Engineer: How does a nanobody grip a surface where oily side chains sit among charges and exposed backbone, when covering a polar group costs it its water? The target is a bacterial HNH domain-containing protein.

Target sequence: MAYKNIEDRKAASKRHYYANKLKYLERNQKYRKYIKDLVRDIKEKTPCADCGVNYPYYVMDFDHLENQEKSNIISFFAQTGRVGALKLELAKCEVVCSNCHRARTHKRLE

Starting nanobody: DVQLQESGGGSVQAGGSLTLSCTASGLNVINMLMGWYRQAPGKERELIATIVPYGITIYKDSVQGRFIITRDNTGDNTKSTVTLQMNRLKPEDTAVYYCNTERRSRGIQTWGQGTRVTVSS

This is the structural model for those sequences.
């Protein structure tokens, strides 16, 4: 009787652990899909900031801008506490096509 | 470079609503940051609502839940209109409201002429 109760308690504890772990992994999978879909959707709907042309998402890059702490709007995002890290990072980027992104990269080395 | 045309504004009683509009015109304006500032008498100009090109919006606490910023772009990328729907207006919302655009890669800002909003008790 005592052994059966102990074994039942251990089995119940294992089931709770793995059930909670599965919920955690499922939420992480949903979040990664959400990010992937959001990034793709932005790229598909946003023309290149330099040439103004729309391209498929796989031609588009997020170009991370420098010196964004000087922007009033970026500072506002950072100070509110309501903006998650993803939104803040996206606000620091521009969507550019691969050709314009390469051109920007070259100009930064000059 | 970029031209801004603001419209809307006026006088309403407390609890009323107003809609402000700002149209940015120029090359590739749909990729610019756009936002609304306001300046009450005797106070500094403050940023109250902003929308990035991808539709992410942020509001100052004093207007959160009452003001709604939206953005509509033309298909040719030369015009972008930002609308500020102001609901449940309070006398404290009395100010001159300014549209602002920012081209971040060049550090260039453009300001509207200002639109007066008066909210009476």
């Amino acid at each position: 009787m005592a052994y059966k109760n102990i074994e039942d308690r251990k089995a119940a504890s294992k089931r709770h652990y793995y059930a909670n772990k599965l919920k955690y992994l499922e939420r992480n999978q949903k979040y990664r899909k959400y990010i992937k879909d959001l990034v793709r959707d932005i790229k598909e709907k946003t023309p290149c900031a330099d040439c103004g042309v729309n391209y498929p998402y796989y031609v588009m890059d997020f170009d991370h801008l420098e010196n964004q702490e000087k922007s009033n709007i970026i500072s506002f995002f950072a100070q509110t506490g309501r903006v998650g890290a993803l939104k803040l990072e996206l606000a620091k980027c521009e969507v550019v096509c691969s050709n314009c992104h390469r051109a920007r990269t070259h100009k930064r080395l000059e | 470079d970029v031209q801004l045309q603001e419209s809307g504004g006026g006088s309403v009683q407390a609890g009323g609503s107003l809609t402000l509009s700002c149209t940015a015109s120029g090359l590739n304006v749909i990729n610019m940051l756009m936002g609304w500032y306001r300046q009450a008498p005797g106070k500094e100009r403050e940023l109250i609502a902003t929308i990035v090109p991808y539709g992410i919006t942020i509001y100052k606490d004093s207007v959160q839940g009452r003001f709604i910023i939206t953005r509509d772009n033309t298909g040719d990328n030369t015009k972008s209109t930002v609308t500020l729907q102001m609901n449940r207006l309070k006398p404290e919302d009395t100010a001159v409201y300014y549209c602002n655009t920012e081209r971040r890669s060049r550090g260039i800002q453009t300001w509207g002429q200002g639109t007066r909003v008066t909210v009476s008790s």

Analyst: All structures and outcomes here are computed predictions about the interface, not measurements. Numbering runs sequentially along each chain, with no antibody scheme. Mutated residues are always the binder's, and the partners they touch are the target's.

Engineer: In CDR1, Asn31 hydrogen-bonds to the Pro47 backbone and touches Ala49. In CDR2, Tyr54 lies against Ile42 and Leu90 and bonds to the Cys93 backbone. True or false: Asn31Leu with Tyr54Asp strengthens binding.

Analyst: False; predicted binding is far weaker, with no reliable pose. Leucine cannot make the asparagine's bond, and aspartate brings charge to a greasy patch. Either could be responsible.

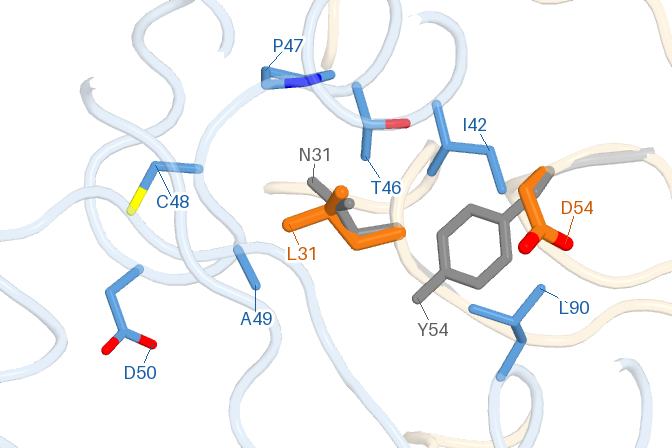
Tyr54Asp and Asn31Leu laid onto the earlier pose near Ile42, Pro47 and Leu90, with old side chains gray, new ones orange and target residues blue. Dashes in these pictures mark polar contacts in a single prediction; only those that persist from model to model count as bonds in the text.

Engineer: Ile30 rests on Pro47, and Val52 on Phe77. Were the binder to carry Ile30Val and Val52Pro, how would it fare?

Analyst: Likely on par with the start. Val30 keeps Pro47, while Pro52 meets Ala91 in a shifted pose. Binder Leu33 and Leu47 lose Ile73 as CDR2 gains contacts elsewhere, apparently an even trade.

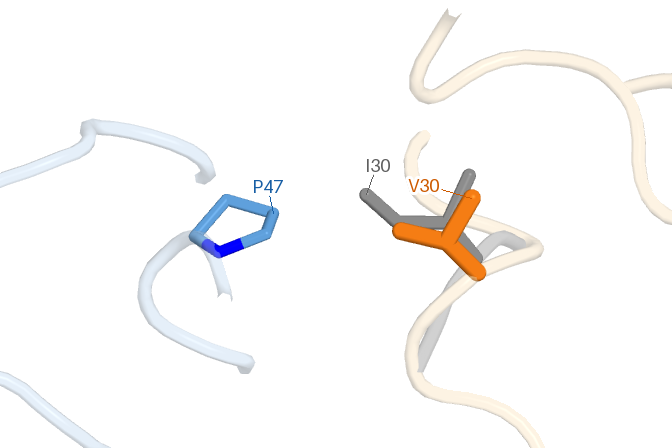
Ile30Val beside target Pro47.

Engineer: Asn28 bonds to the backbone of Cys48 and Ala49, and Tyr54 to that of Cys93. Where does Asn28His with Tyr54Phe land?

Analyst: On par with the start, as modelled. His28 only grazes Ala49, while Phe54 nestles among Ile42, Phe62, Leu90 and Val95. Wider hydrophobic contact may offset the lost bonds.

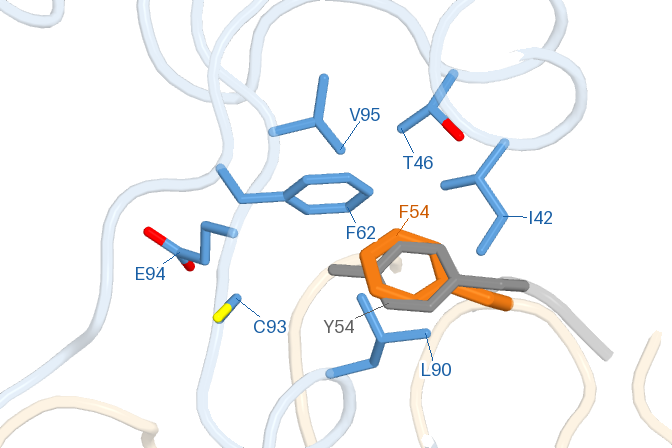
Tyr54Phe among target Ile42, Phe62, Leu90 and Val95.

Engineer: Ile30 sits on Pro47. In CDR3, binder Arg104 touches Leu65 and bonds to the Ala91 and Cys93 backbone, while Ser105 skims Leu65, Glu94 and the target's own Arg104. True or false: Ile30Tyr, Arg104Val and Ser105Arg together strengthen binding.

Analyst: True; predicted binding improves, making this the running best. Tyr30 keeps Pro47, and Val104 fits against Leu65, Gln68, Ser71 and Ile74. Arg105 forms a salt bridge with Asp50 and a backbone bond to Asn67, though it nears target Arg104 and Arg108. Valine may suit this partly oily spot, but the credit cannot be divided.

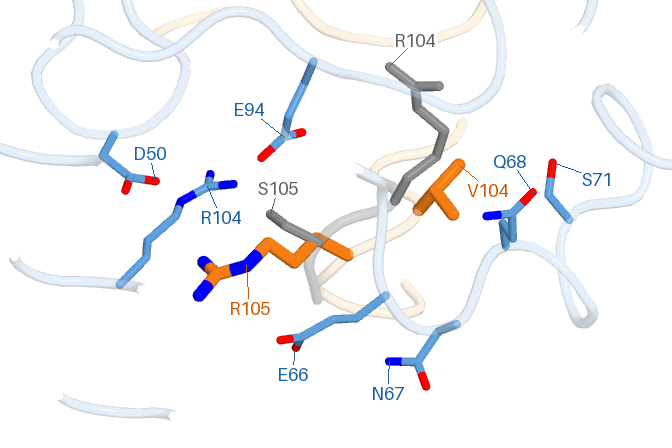
Arg104Val and Ser105Arg near target Asp50, Asn67, Gln68 and Ser71.

Engineer: Val52 contacts Phe77, Thr57 grazes it, and Tyr54 covers Ile42, Leu90 and Val95. How would a design with Val52Leu, Tyr54Lys and Thr57Phe fare?

Analyst: Likely far worse than the running best; no convincing complex emerges. Lysine's charge may be unwelcome in that hydrophobic pocket, or the larger neighbors may crowd the loop.

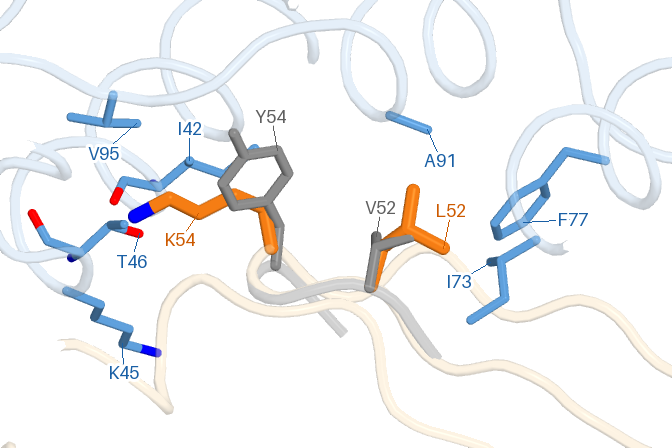
Tyr54Lys and Val52Leu laid onto the earlier pose near target Ile42, Phe77 and Val95.

Engineer: Tyr30 leans on Pro47, and Ile56 on Phe77 and Lys87. Where does Tyr30Trp with Ile56Tyr land?

Analyst: Below the running best in the prediction. Trp30 still finds just Pro47, and Tyr56 keeps Lys87 but trades Phe77 for Leu90. The bigger rings seem to add little, and leaving Phe77 may cost something.

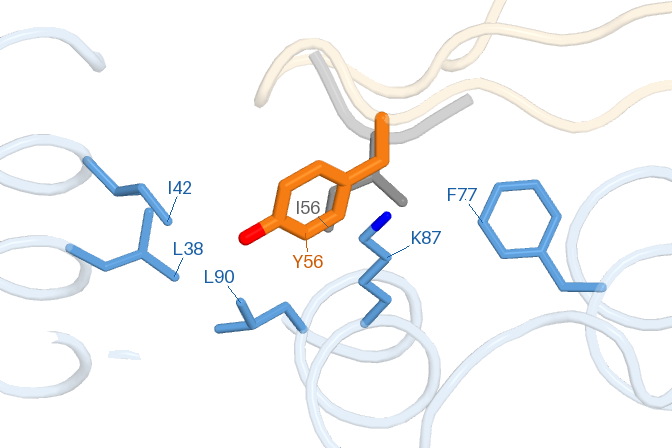
Ile56Tyr near target Phe77, Lys87 and Leu90.

Engineer: Asn31 bonds to the Pro47 backbone, Asn100 brushes Ile73, and Glu102 bonds to Ser71 and the backbone of Asn72 and Ile73. True or false: Asn31Ser, Asn100Phe and Glu102Asp strengthen binding.

Analyst: False; computed binding gets weaker. Phe100 and Asp102 lie against Ile73, and Ser31 against Ala49, but the hydrogen bonds from 31 and 102 vanish. The shorter side chains probably cannot reach their partners.

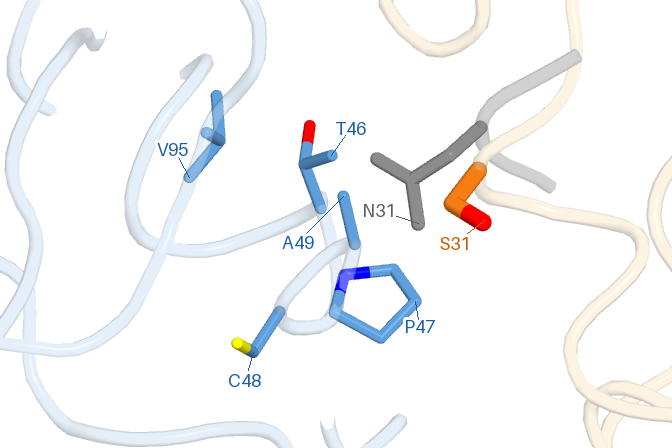
Asn31Ser beside target Pro47, Cys48 and Ala49.

Engineer: Ile58, in CDR2, touches Phe76, Phe77, Thr80, Arg82 and Val83. Were the binder to carry Ile58Asp, how would it fare?

Analyst: Likely better, and it becomes the running best. Asp58 retains most of that packing while adding a hydrogen bond to Thr80 and a salt bridge with Arg82. This lone mutation suggests that the rim of a hydrophobic patch welcomes charge when partners are within reach.

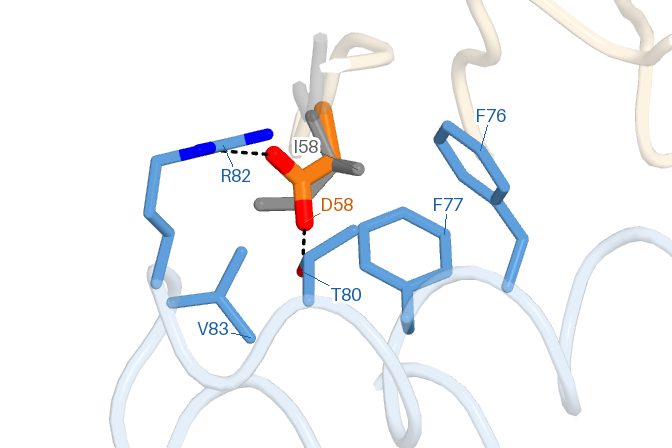
Ile58Asp among target Phe76, Phe77, Thr80, Arg82 and Val83.

Engineer: Asn28 bonds to the Ala49 backbone. Tyr54 touches Ile42 and bonds to the backbone of Leu90 and Cys93. Where does Asn28Ile with Tyr54Arg land?

Analyst: Far below the running best, with no dependable pose predicted. Isoleucine's side chain cannot hydrogen-bond, and position 54 again receives a charge. I suspect the charge, though it never appears alone.

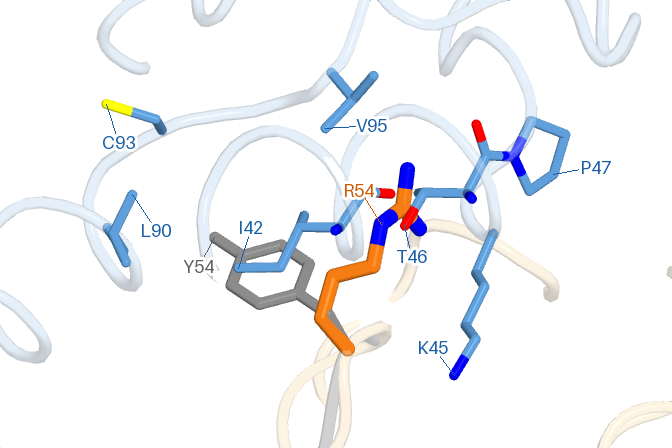
Tyr54Arg laid onto the earlier pose near target Ile42, Leu90 and Cys93.

Engineer: Val104 contacts Leu65, Ser71 and Ile74. Arg105 now lies against target Arg104, without its Asp50 bridge. True or false: Val104Ser with Arg105Trp strengthens binding.

Analyst: False; modelled binding is far weaker. Trp105 settles on Leu65 and Glu94, but Ser104 hardly reaches its neighbors. Losing valine's packing may outweigh any relief from removing a like charge.

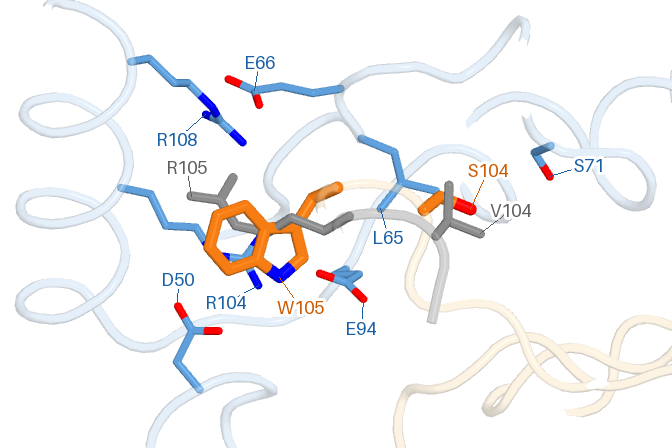
Arg105Trp and Val104Ser near target Leu65, Ser71, Glu94 and Arg104.

Engineer: Gly35 just grazes Ile73, while Thr50 meets Ile73, Phe76 and Phe77. How would Gly35Asp with Thr50Ile fare?

Analyst: Likely worse than the running best. Ile50 keeps the same partners, Asp35 gains none, and binder Leu33 and Leu47 lose Ile74 and Ile73 respectively. Extra bulk or an unpaired charge may disturb the fit against this helix.

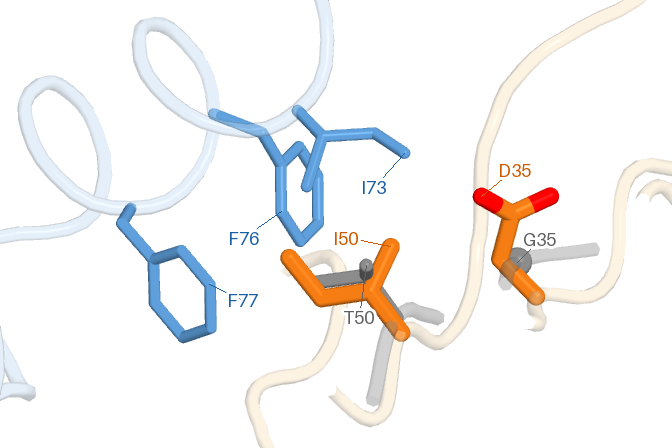
Thr50Ile and Gly35Asp beside target Ile73, Phe76 and Phe77.

Engineer: Asp58 pairs with Thr80 and Arg82, and Glu102 with Ser71 and the adjoining backbone. Where does Asp58Trp with Glu102Ile land?

Analyst: Far below the running best; the prediction yields no trustworthy pose. Both well-partnered carboxylates are gone, and hydrophobic bulk presumably cannot replace them.

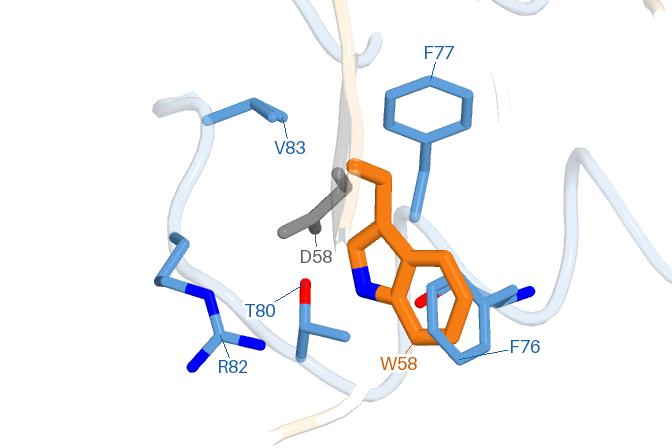
Asp58Trp laid onto the earlier pose near target Phe77, Thr80 and Arg82.

Engineer: Tyr54 still covers Ile42 and Leu90, bonding to the backbone of Leu90 and Cys93. True or false: Tyr54Met alone strengthens binding.

Analyst: False; predicted binding weakens. Met54 reaches Ile42, Phe62, Leu90, Cys93 and Glu94, but makes no hydrogen bonds. In this design, the broader packing apparently does not repay their loss.

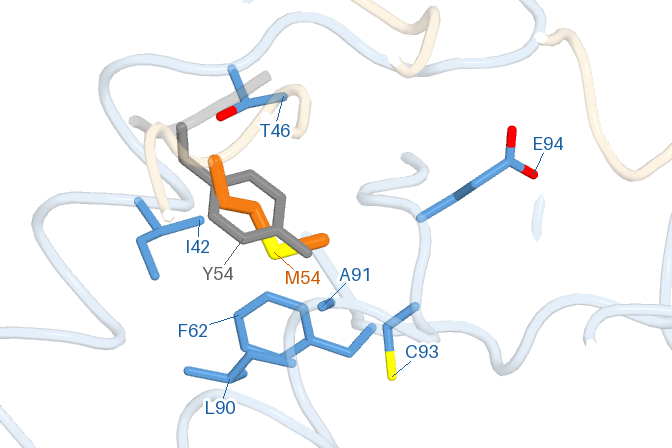
Tyr54Met among target Ile42, Phe62, Leu90 and Cys93.

Engineer: Asn28 holds the Ala49 backbone, and Val104 sits against Leu65, Ser71 and Ile74. How would Asn28His with Val104His fare?

Analyst: Likely worse than the running best. His28 keeps the bond and touches Asp50. His104 retains Leu65 but leaves Ser71 and Ile74 for Glu94 and the Ala91 backbone, while binder Asn31 loses its Pro47 bond. His28 appeared earlier in a neutral design, which tentatively points to 104.

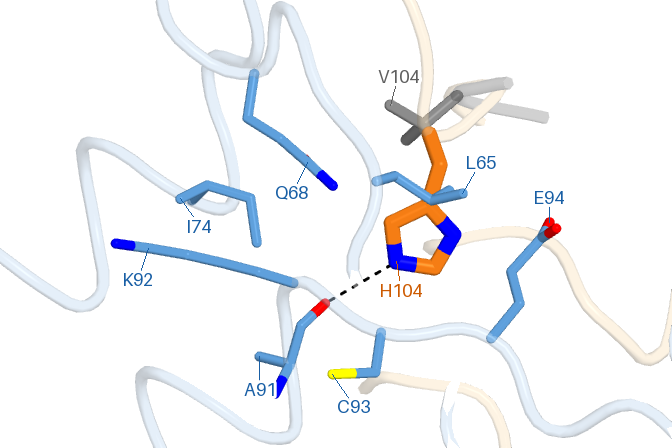
Val104His near target Leu65, Ile74, Ala91 and Glu94.

Engineer: Met32 has no lasting target contact, and Thr57 only skims Phe77 and Val83. Where does Met32Leu with Thr57Leu land?

Analyst: Above the running best in the prediction, so both carry forward. Neither leucine gains a contact, and the small shifts elsewhere do not explain the result. An effect on loop shape is possible.

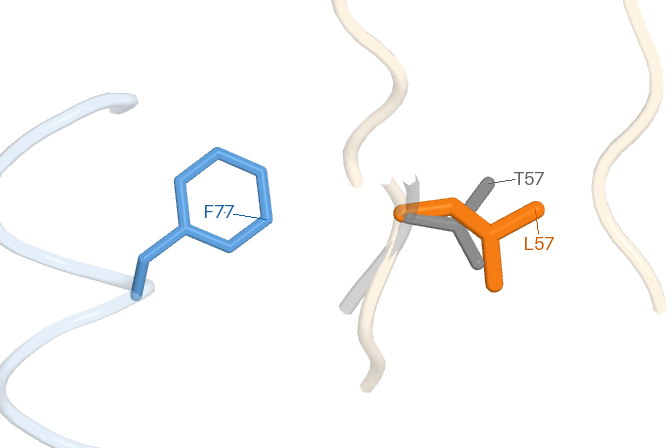
Thr57Leu near target Phe77.

Engineer: Thr50 touches Ile73, Phe76 and Phe77. Tyr54 now contacts Ile42, Thr46, Leu90 and Val95 and bonds to the Cys93 backbone. True or false: Thr50Ser with Tyr54Met strengthens binding.

Analyst: True; predicted binding improves, giving a new running best. Ser50 keeps Ile73 and Phe76, and Met54 fits among Ile42, Phe62, Leu90 and Ala91. Binder Asn31 and Val104 gain bonds to Cys48 and Asn67 respectively. Methionine alone was a setback earlier, so its value seems to depend on context, perhaps the smaller Ser50 or the leucines at 32 and 57.

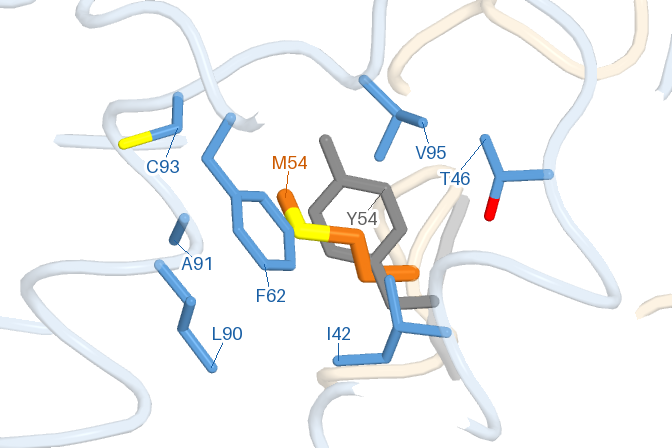
Tyr54Met among target Ile42, Phe62, Leu90 and Ala91.

Engineer: Tyr59 bonds through its backbone to Arg82. Were the binder to carry Tyr59Glu, how would it fare?

Analyst: Likely far worse than the running best, with no credible pose. A backbone bond need not depend on the side chain, so the contacts offer little explanation. The ring may support the nanobody's fold, or another acid may clash with binder Asp58 and Asp61.

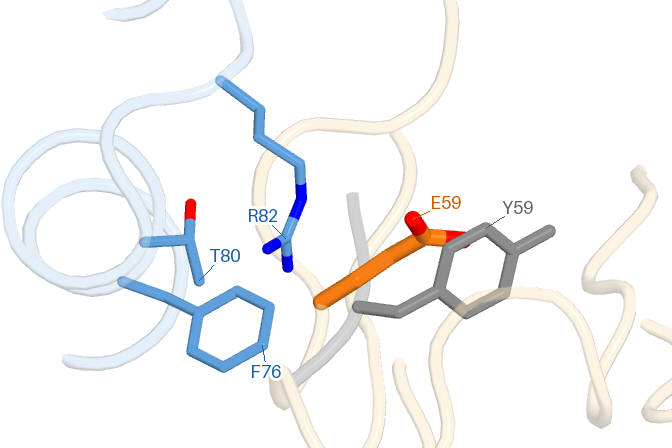
Tyr59Glu laid onto the earlier pose near target Phe76, Thr80 and Arg82.

Engineer: Asn100 makes only glancing contact with Ile73. Where does Asn100Asp land?

Analyst: Far below the running best, and no reliable complex is predicted. The shape hardly changes, so charge is the likely cause: the carboxylate would sit by hydrophobic Ile73 with no evident partner.

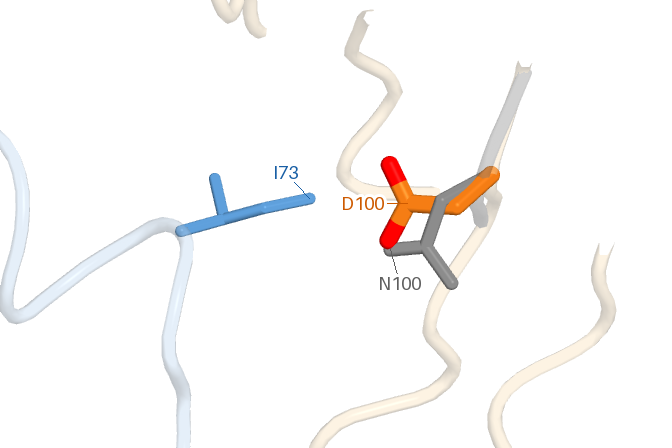
Asn100Asp laid onto the earlier pose beside target Ile73.

Engineer: Gly35 skims Ile73, Asp58 engages Thr80 and Arg82, and Glu102 bonds around Ser71. True or false: Gly35Trp, Asp58Tyr and Glu102Tyr strengthen binding.

Analyst: False; predicted binding is far weaker, without a dependable pose. The rings displace both acids and may overfill the space at 35, though these effects cannot be separated.

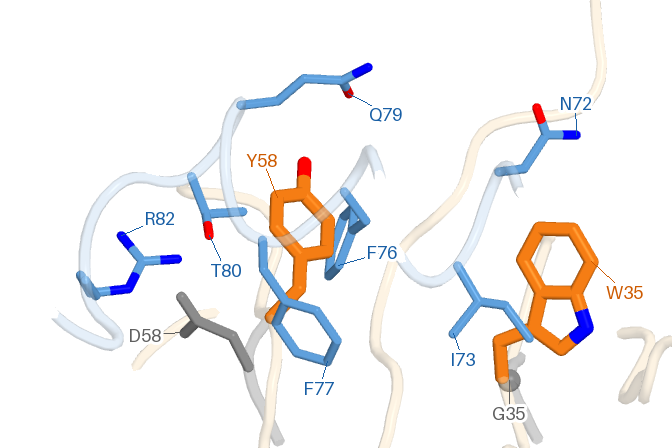
Asp58Tyr and Gly35Trp laid onto the earlier pose near target Ile73, Phe77, Thr80 and Arg82.

Engineer: Which design comes out best overall?

Analyst: The one carrying Ile30Tyr, Met32Leu, Thr50Ser, Tyr54Met, Thr57Leu, Ile58Asp, Arg104Val and Ser105Arg. It is predicted to bind far better than the start, with a confidently modelled interface.

Its sequence: DVQLQESGGGSVQAGGSLTLSCTASGLNVYNLLMGWYRQAPGKERELIASIVPMGILDYKDSVQGRFIITRDNTGDNTKSTVTLQMNRLKPEDTAVYYCNTERVRRGIQTWGQGTRVTVSS

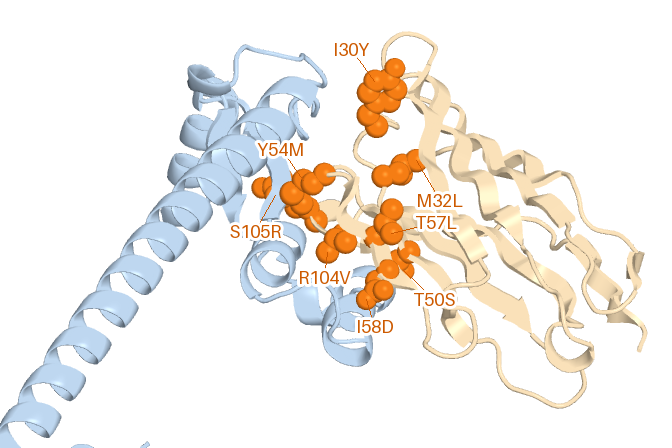
The whole final complex, with the target pale blue, the binder pale orange and side chains that differ from the start as orange spheres.

Engineer: What does this target want from a binder?

Analyst: The predictions favor a snug, uncharged center. Binder Leu33, Leu47, Ser50, Val52 and Ile56 cover the helical face bearing Ile73, Phe76 and Phe77. Position 54 suits an aromatic ring or, in the right context, methionine against Ile42 and Leu90. At 104, compact valine is favored against Leu65.

Around that center, they favor polar groups with definite partners: Asp58 for Thr80 and Arg82, Glu102 for Ser71 and the adjoining backbone, and Asn28 and Asn31 for the backbone from Pro47 to Ala49. The clearest single-mutation lessons are to put aspartate at 58, avoid it at 100, and keep Tyr59 over glutamate. Combined mutations argue, less certainly, against charge at 54, anything larger than glycine at 35, and shortening or replacing Glu102.